# A nanobody against a bacterial response regulator

The target is a bacterial response regulator: MKARLLLIDDEEQFVEALSERLSMRDYDVTTSLTGEDAIEKITNYNFDVVILDVRLPGIEGPEILREIKSVKPLIEVIMLTGQGTVEMAIEGMKLGAFDFLMKPCETEDLTAKIDKAHDRKAEQEDRIRTAKISHSTSSPRSVLNDI

The starting nanobody, numbered sequentially rather than by an antibody scheme: EVQLVESGGGVVQPGGSLRLSCAASGFTFSDNVMYWYRQAAGIERELIASITITGLPSYVDSVKGRFTISRDNSENTMYLQMNSLRAEDTGLYYCAKARPRSRPSNRPLRLGDYVWGQGTLVTVSS

Here is the predicted structure of the unmutated complex.
């Protein structure tokens, strides 16, 4: 099953075009033009991989990443950066992003990273499930802390 | 039956302060991003601040440095501390949350997408 994606970028035409290309590849794509909208969606709906522009109006990319990891630690984040925002993408990597890509990027390069991020999330979920069975779920917090 | 009840509005001189409260019920407050909007006479409601479930705030430029949004999830209450009030801050202040949906929308949130309180009036008289 293809990953459930949240694409976060303030450029409406870019978001529409990329969302269409990813949807044609059978991903389940949701979009947000602002960080606030994205946090609402992360809180209320389930996603596997977030594709996050580092520069956003209001709450910027690294802060959004920190929030995502706080609310849903297993979500994998791929950052998109342009010229002049590479330092923010590097900050995102230190905060636990899965990877980053420079814009413009080939859709195939992005989908390869999405699939790897989704595999890592699936592996993490499997480890948590296995640990809960082995410990009769006696310490759910300790299982989550391994992530 | 979602309910949002604003309070704390009043009349204040320029440079003064007010603290608004929004008491929430009928939903899981701690799982919702919360918003403050204001509406001046003859103008459409405008977003002024928001706060995420972990307390990360965002503000429009016109209130940055003067207003502070906060939340207390144990009391299901959001606050807006308003300092250095100006005449242009006069208006009705509303708290809001997004309406629940079965699937997320890809369009930006519009005013009809929110659940609103009744509003509390702030008057800054010079």

All structures and binding effects here are computed rather than measured, and they may be mistaken.

## The binder's three loops

Round 1 puts lysine in place of Ser50 and arginine in place of Ser58, both in the binder's CDR2, and tyrosine in place of Arg103 in CDR3. The starting design has no reliable placement on the target, so its contacts are unknown. The variant is predicted to be affinity-lowering and is dropped. It cannot be placed reliably either, so no contact explains the loss.

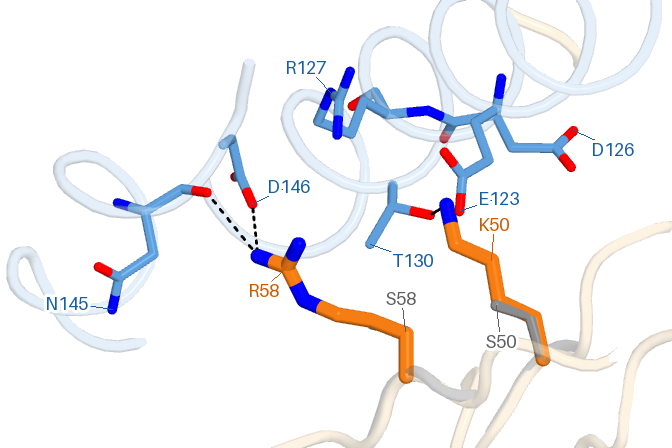
Arginine at binder position 58 and lysine at 50, with the old binder overlaid on the new pose; old side chains are gray, new ones orange, and target residues, including Glu123, Asp126 and Arg127, blue. Throughout, dashed lines are the polar contacts of just the one model drawn; the text follows the consensus of the predictions, so the two can differ.

Round 2 tries asparagine in place of Tyr35 in CDR1, with lysine in place of Thr54 and alanine in place of Leu56 in CDR2. After these mutations, the binder is expected to bind more loosely than the starting design. They are discarded, and an uncertain pose leaves the cause open.

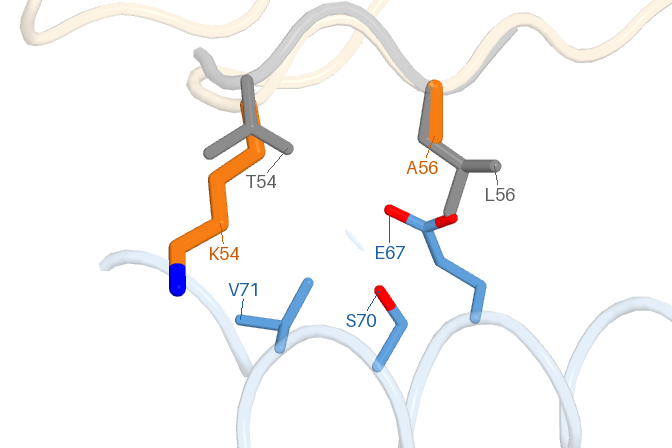
Lysine at binder position 54 and alanine at 56 with target Glu67, Ser70 and Val71, the old binder overlaid on the new pose.

Round 3 tests tryptophan in place of Leu56 in CDR2. Introduced into the starting design, it produces a predicted loss in binding. Leucine stays; neither model is reliable enough to show why.

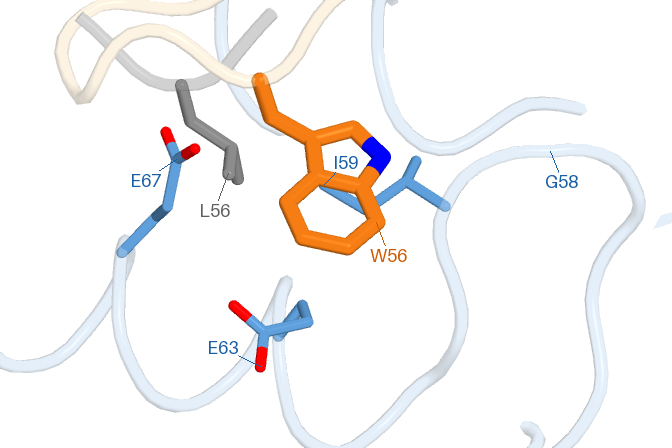
Tryptophan in place of binder Leu56, with target Ile59, Glu63 and Glu67.

Round 4 puts arginine in place of Val33 in CDR1. This variant is expected to bind less avidly than the starting design, which remains the best design so far. A long, charged side chain replaces a compact, nonpolar one, but its contacts cannot be assigned.

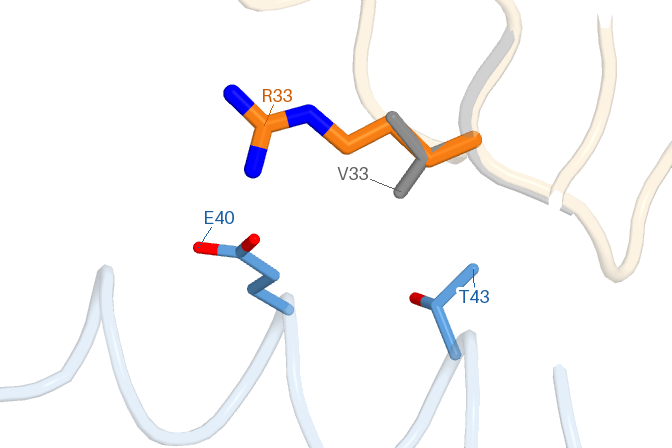
Arginine in place of binder Val33 with target Glu40 and Thr43, the old binder overlaid on the new pose.

## Glutamates on the target's helices

Round 5 introduces valine in place of Ala98, a CDR3 residue with no assignable contacts. Predicted affinity rises sharply relative to the starting design, and the mutation is carried forward. The binder now has a credible pose, in which Val98 rests against target Glu40. Glutamate has a nonpolar stem beneath its charged tip, and valine's extra carbons may fill space alongside it.

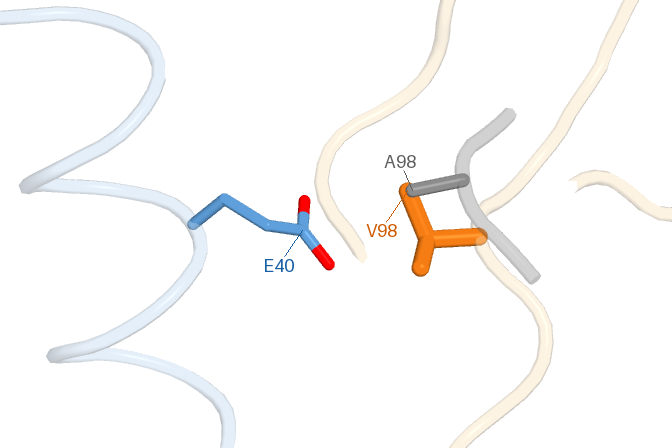
Valine in place of binder Ala98, with target Glu40.

Round 6 tries serine in place of Thr52 in CDR2. The threonine lies against target Ile39 and Glu67 and hydrogen-bonds to the latter. The computed effect is favorable for binding, and serine is kept. Ser52 retains the hydrogen bond but gives up the packing. The hydroxyl therefore seems to be the useful part, although the contacts do not explain why removing the methyl group helps.

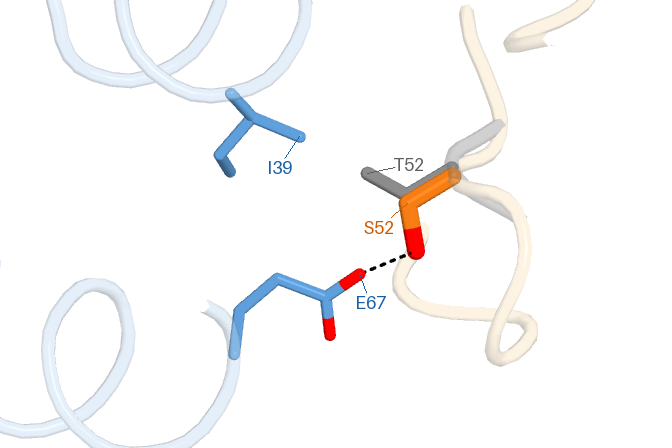
Serine in place of binder Thr52, with target Ile39 and Glu67.

## Around the target's Tyr45 loop

Round 7 puts glycine in place of Arg101, a CDR3 residue linked to target Tyr45 by a backbone hydrogen bond. The variant is predicted to be strongly affinity-lowering and is set aside. Its pose becomes uncertain. Glycine's flexibility might unsettle CDR3 in this particular sequence, but no contact establishes that.

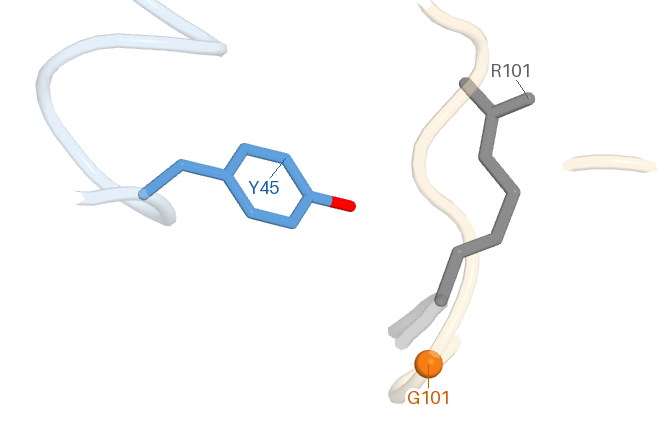
Glycine in place of binder Arg101 with target Tyr45, the variant overlaid on the earlier pose.

Round 8 tests proline in place of Ser102, a CDR3 residue that only grazes target Tyr45. After this mutation, the binder is expected to bind about as before, and serine stays. Proline makes similarly faint contact, while binder Tyr35 loses its hydrogen bond to target Glu40. Position 102 appears peripheral enough to tolerate a more rigid residue.

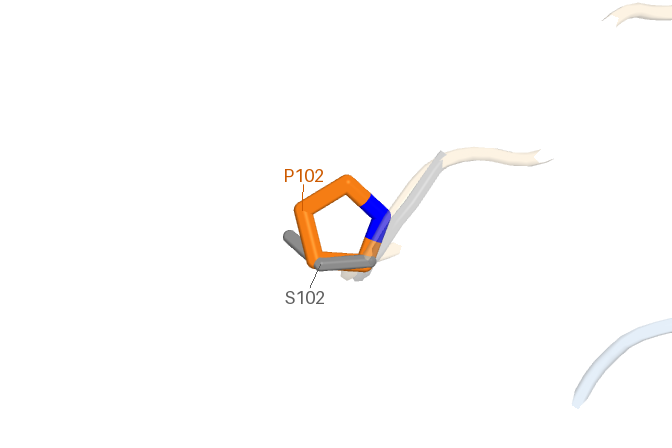
Proline in place of binder Ser102, with no target residue near enough to draw.

Round 9 combines glutamate in place of Asp31 in CDR1, alanine in place of Pro57 in CDR2, and glycine in place of Arg101 again. Asp31 brushes target Thr43, Pro57 brushes target Ile59, and Arg101 has its backbone bond to target Tyr45. Introduced into the best design so far, the three produce a predicted gain in binding, and all are carried forward.

Glu31 remains at the edge of target Thr43, Ala57 makes no lasting contact, and Gly101 preserves the backbone bond, which needs no arginine side chain. The contrast with round 7 suggests that glycine's effect depends on its companions. The contacts do not explain the gain, and no single mutation can be credited.

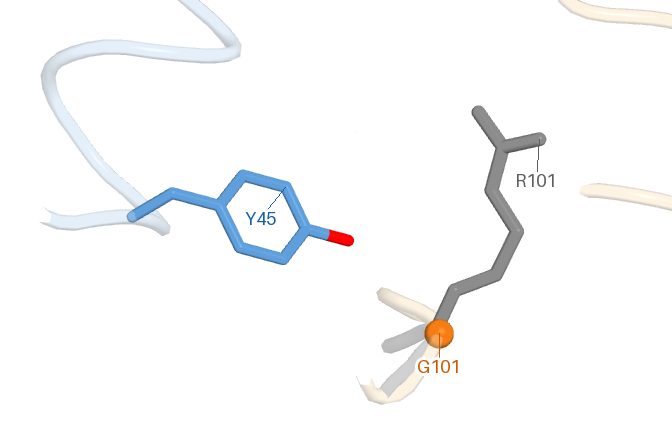
Glycine in place of binder Arg101, with target Tyr45.

Round 10 gives the binder isoleucine in place of Val33, phenylalanine in place of Val98 and lysine in place of Gly101. Both valines touch target Glu40, Val33 also meets target Thr43, and Gly101 bonds to target Tyr45. Predicted affinity falls relative to the best design so far, so none is kept.

The old contacts survive, and new ones appear: binder Ile33 reaches target Ile39, Phe98 reaches target Tyr45, and binder Ile53 meets target Thr43. The larger side chains may crowd the interface, though the contacts alone do not account for the loss.

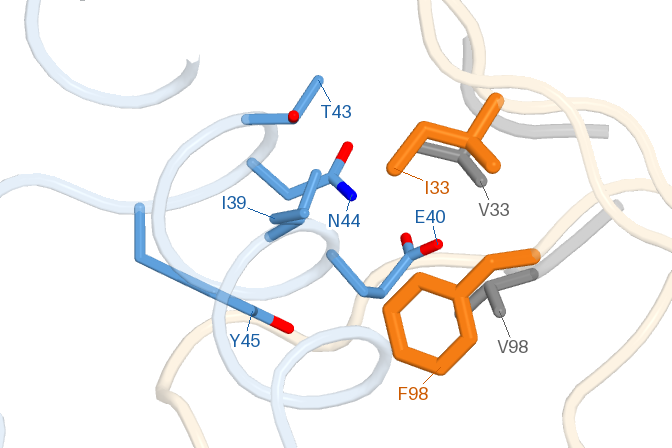
Isoleucine at binder position 33 and phenylalanine at 98, with target Ile39, Glu40, Thr43 and Tyr45.

Round 11 tries asparagine in place of Thr54, tryptophan in place of Gly101 and tyrosine in place of Pro104. Binder Thr54 touches and hydrogen-bonds to target Glu67, Gly101 bonds to target Tyr45, and Pro104 nestles against target Thr30, Tyr45 and Phe47. The computed effect is strongly unfavorable for binding, and the set is dropped. No dependable pose remains. Disturbing CDR2 and CDR3 contacts together may be responsible, but the three effects cannot be separated.

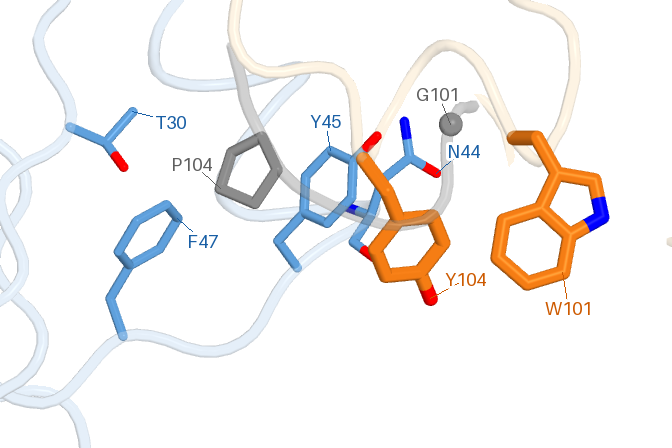
Tyrosine at binder position 104 and tryptophan at 101 with target Thr30, Tyr45 and Phe47, the variant overlaid on the earlier pose.

## The target's strand and the helices beyond it

Round 12 changes CDR3 with arginine in place of Val98, tryptophan in place of Gly101 and valine in place of Asn106. Val98 meets target Glu40, Gly101 bonds to target Tyr45, and Asn106 lies against target Thr31, hydrogen-bonding to its backbone and side chain. The variant is predicted to be strongly affinity-lowering and is discarded.

Arg98 still meets target Glu40 and adds a salt bridge to target Asp37, while binder Ile53 gains contact with target Thr43. However, Trp101 only skims target Tyr45, and Val106, whose side chain cannot hydrogen-bond, has no steady partner. Binder Pro100, Arg103 and Pro104 also lose their respective contacts with target Asn44, Asp28 and Phe47. These losses along CDR3 probably outweigh the new charge pair.

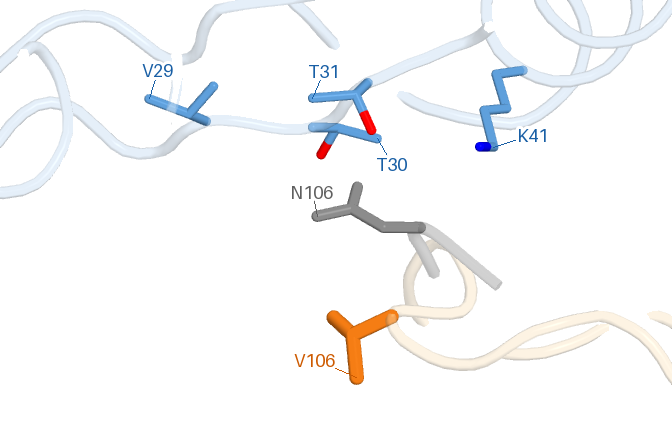
Valine in place of binder Asn106, with target Val29, Thr30, Thr31 and Lys41.

Round 13 puts alanine in place of Thr54, the CDR2 residue that rests on and hydrogen-bonds to target Glu67. After this mutation, the binder is expected to bind far more loosely, so threonine stays. The variant cannot be placed with confidence. Alanine lacks both the hydroxyl and the branch, suggesting that threonine's combination of hydrogen bonding and shape matters here. The losses with lysine and asparagine agree, although both came with other mutations.

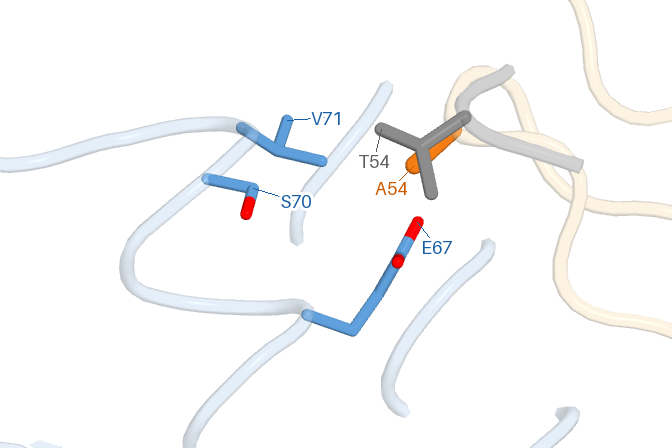
Alanine in place of binder Thr54 with target Glu67, Ser70 and Val71, the variant overlaid on the earlier pose.

Round 14 returns to arginine in place of Val33, with the binder's valine now seated against target Glu40 and Thr43. The variant is expected to bind far less avidly than the best design so far and is dropped. Its pose is unreliable, as in round 4. Although arginine can pair with glutamate, this site probably has too little room for it.

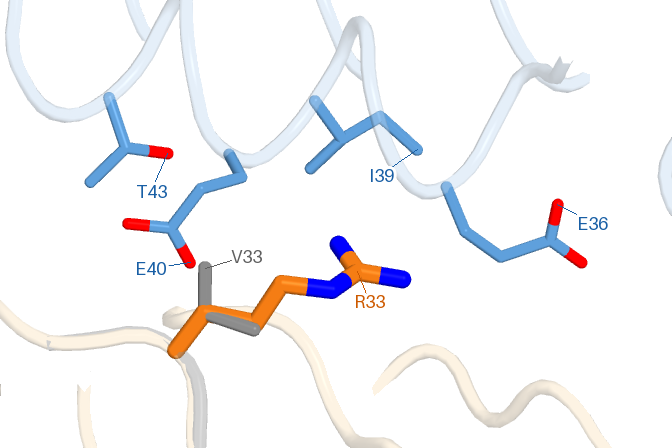
Arginine in place of binder Val33 with target Glu36, Ile39, Glu40 and Thr43, the variant overlaid on the earlier pose.

Round 15 tests leucine in place of Pro104, the CDR3 residue lying against target Thr30, Tyr45 and Phe47. Predicted affinity falls relative to the best design so far, and proline is retained.

Leucine keeps those partners and adds target Lys41, while binder Ile53 reaches target Thr43. The backbone bond to target Tyr45 shifts from binder Gly101 to Ser102, Pro100 leaves target Asn44, and Arg103 loses its salt bridge to target Asp28. Proline's ring probably holds CDR3 in a shape that serves its neighbors.

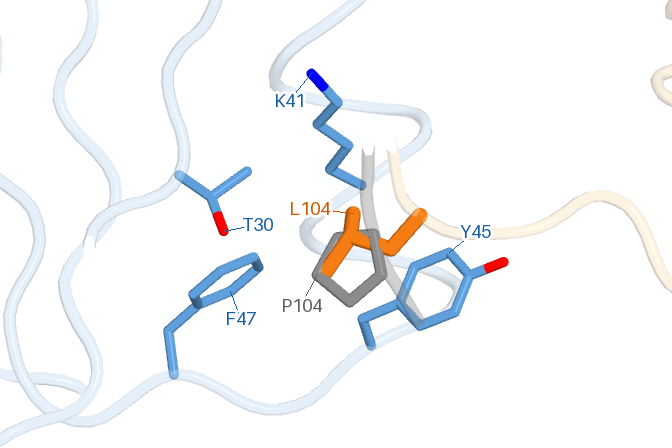
Leucine in place of binder Pro104, with target Thr30, Lys41, Tyr45 and Phe47.

Round 16 tries valine in place of Ile53, a CDR2 residue touching target Val71. The computed effect is roughly neutral for binding, and isoleucine stays. Valine maintains the same hydrophobic contact, so the extra carbon seems to contribute little.

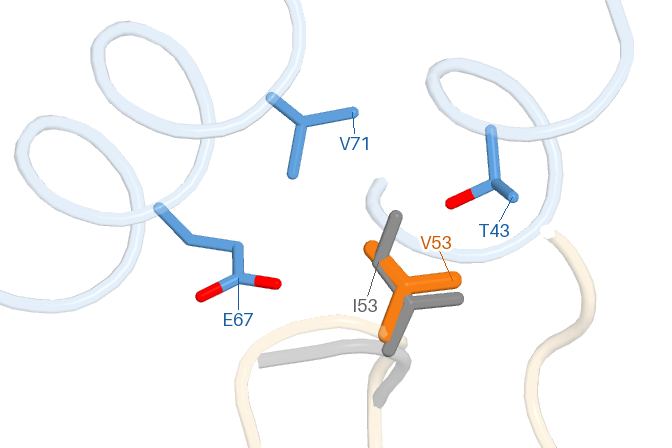
Valine in place of binder Ile53, with target Thr43, Glu67 and Val71.

## The whole interface

The best design overall comes from round 9 and carries Glu31, Ser52, Ala57, Val98 and Gly101. It has a confidently modelled interface and is predicted to bind far better than the starting design.

Its sequence is: EVQLVESGGGVVQPGGSLRLSCAASGFTFSENVMYWYRQAAGIERELIASISITGLASYVDSVKGRFTISRDNSENTMYLQMNSLRAEDTGLYYCAKVRPGSRPSNRPLRLGDYVWGQGTLVTVSS

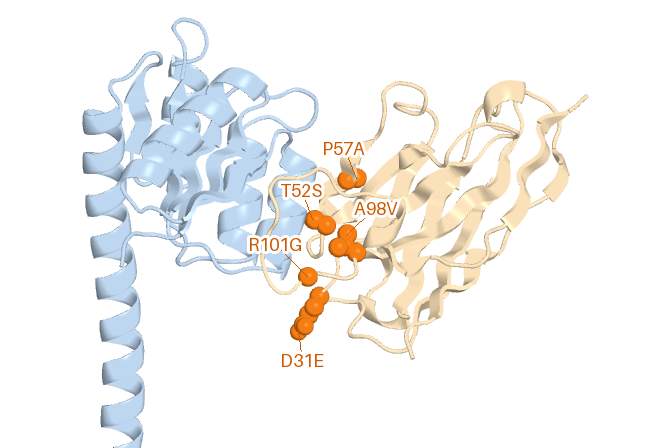
The final complex, with the target pale blue, the binder pale orange and the side chains that differ from the start as orange spheres.

The predictions favor compact side chains against the target's helices. Binder Val33 and Val98 supply nonpolar contact with target Glu40, while the hydroxyls of Ser52 and Thr54 bond to target Glu67. Either isoleucine or valine at binder position 53 suits target Val71. In the model, binder Leu56 covers target Ile59, Glu63 and Glu67, and binder Tyr35 and Ser58 hydrogen-bond to target Glu40 and Glu36, respectively.

Along the target's strand and loop, the predictions favor preserving the shape of CDR3, with proline at 104 against target Thr30, Tyr45 and Phe47. The modelled loop also pairs Arg103 with target Asp28 and Asn106 with target Thr31, though neither is tested alone, and makes backbone bonds to target Lys41 and Tyr45.

They disfavor arginine at binder position 33, alanine at 54, leucine at 104 and the tested combinations with bulky residues at 98. Glycine at 101 is favored only in company with Glu31 and Ala57. An added contact or charge pair is a poor trade in these models when existing CDR3 contacts are lost with it.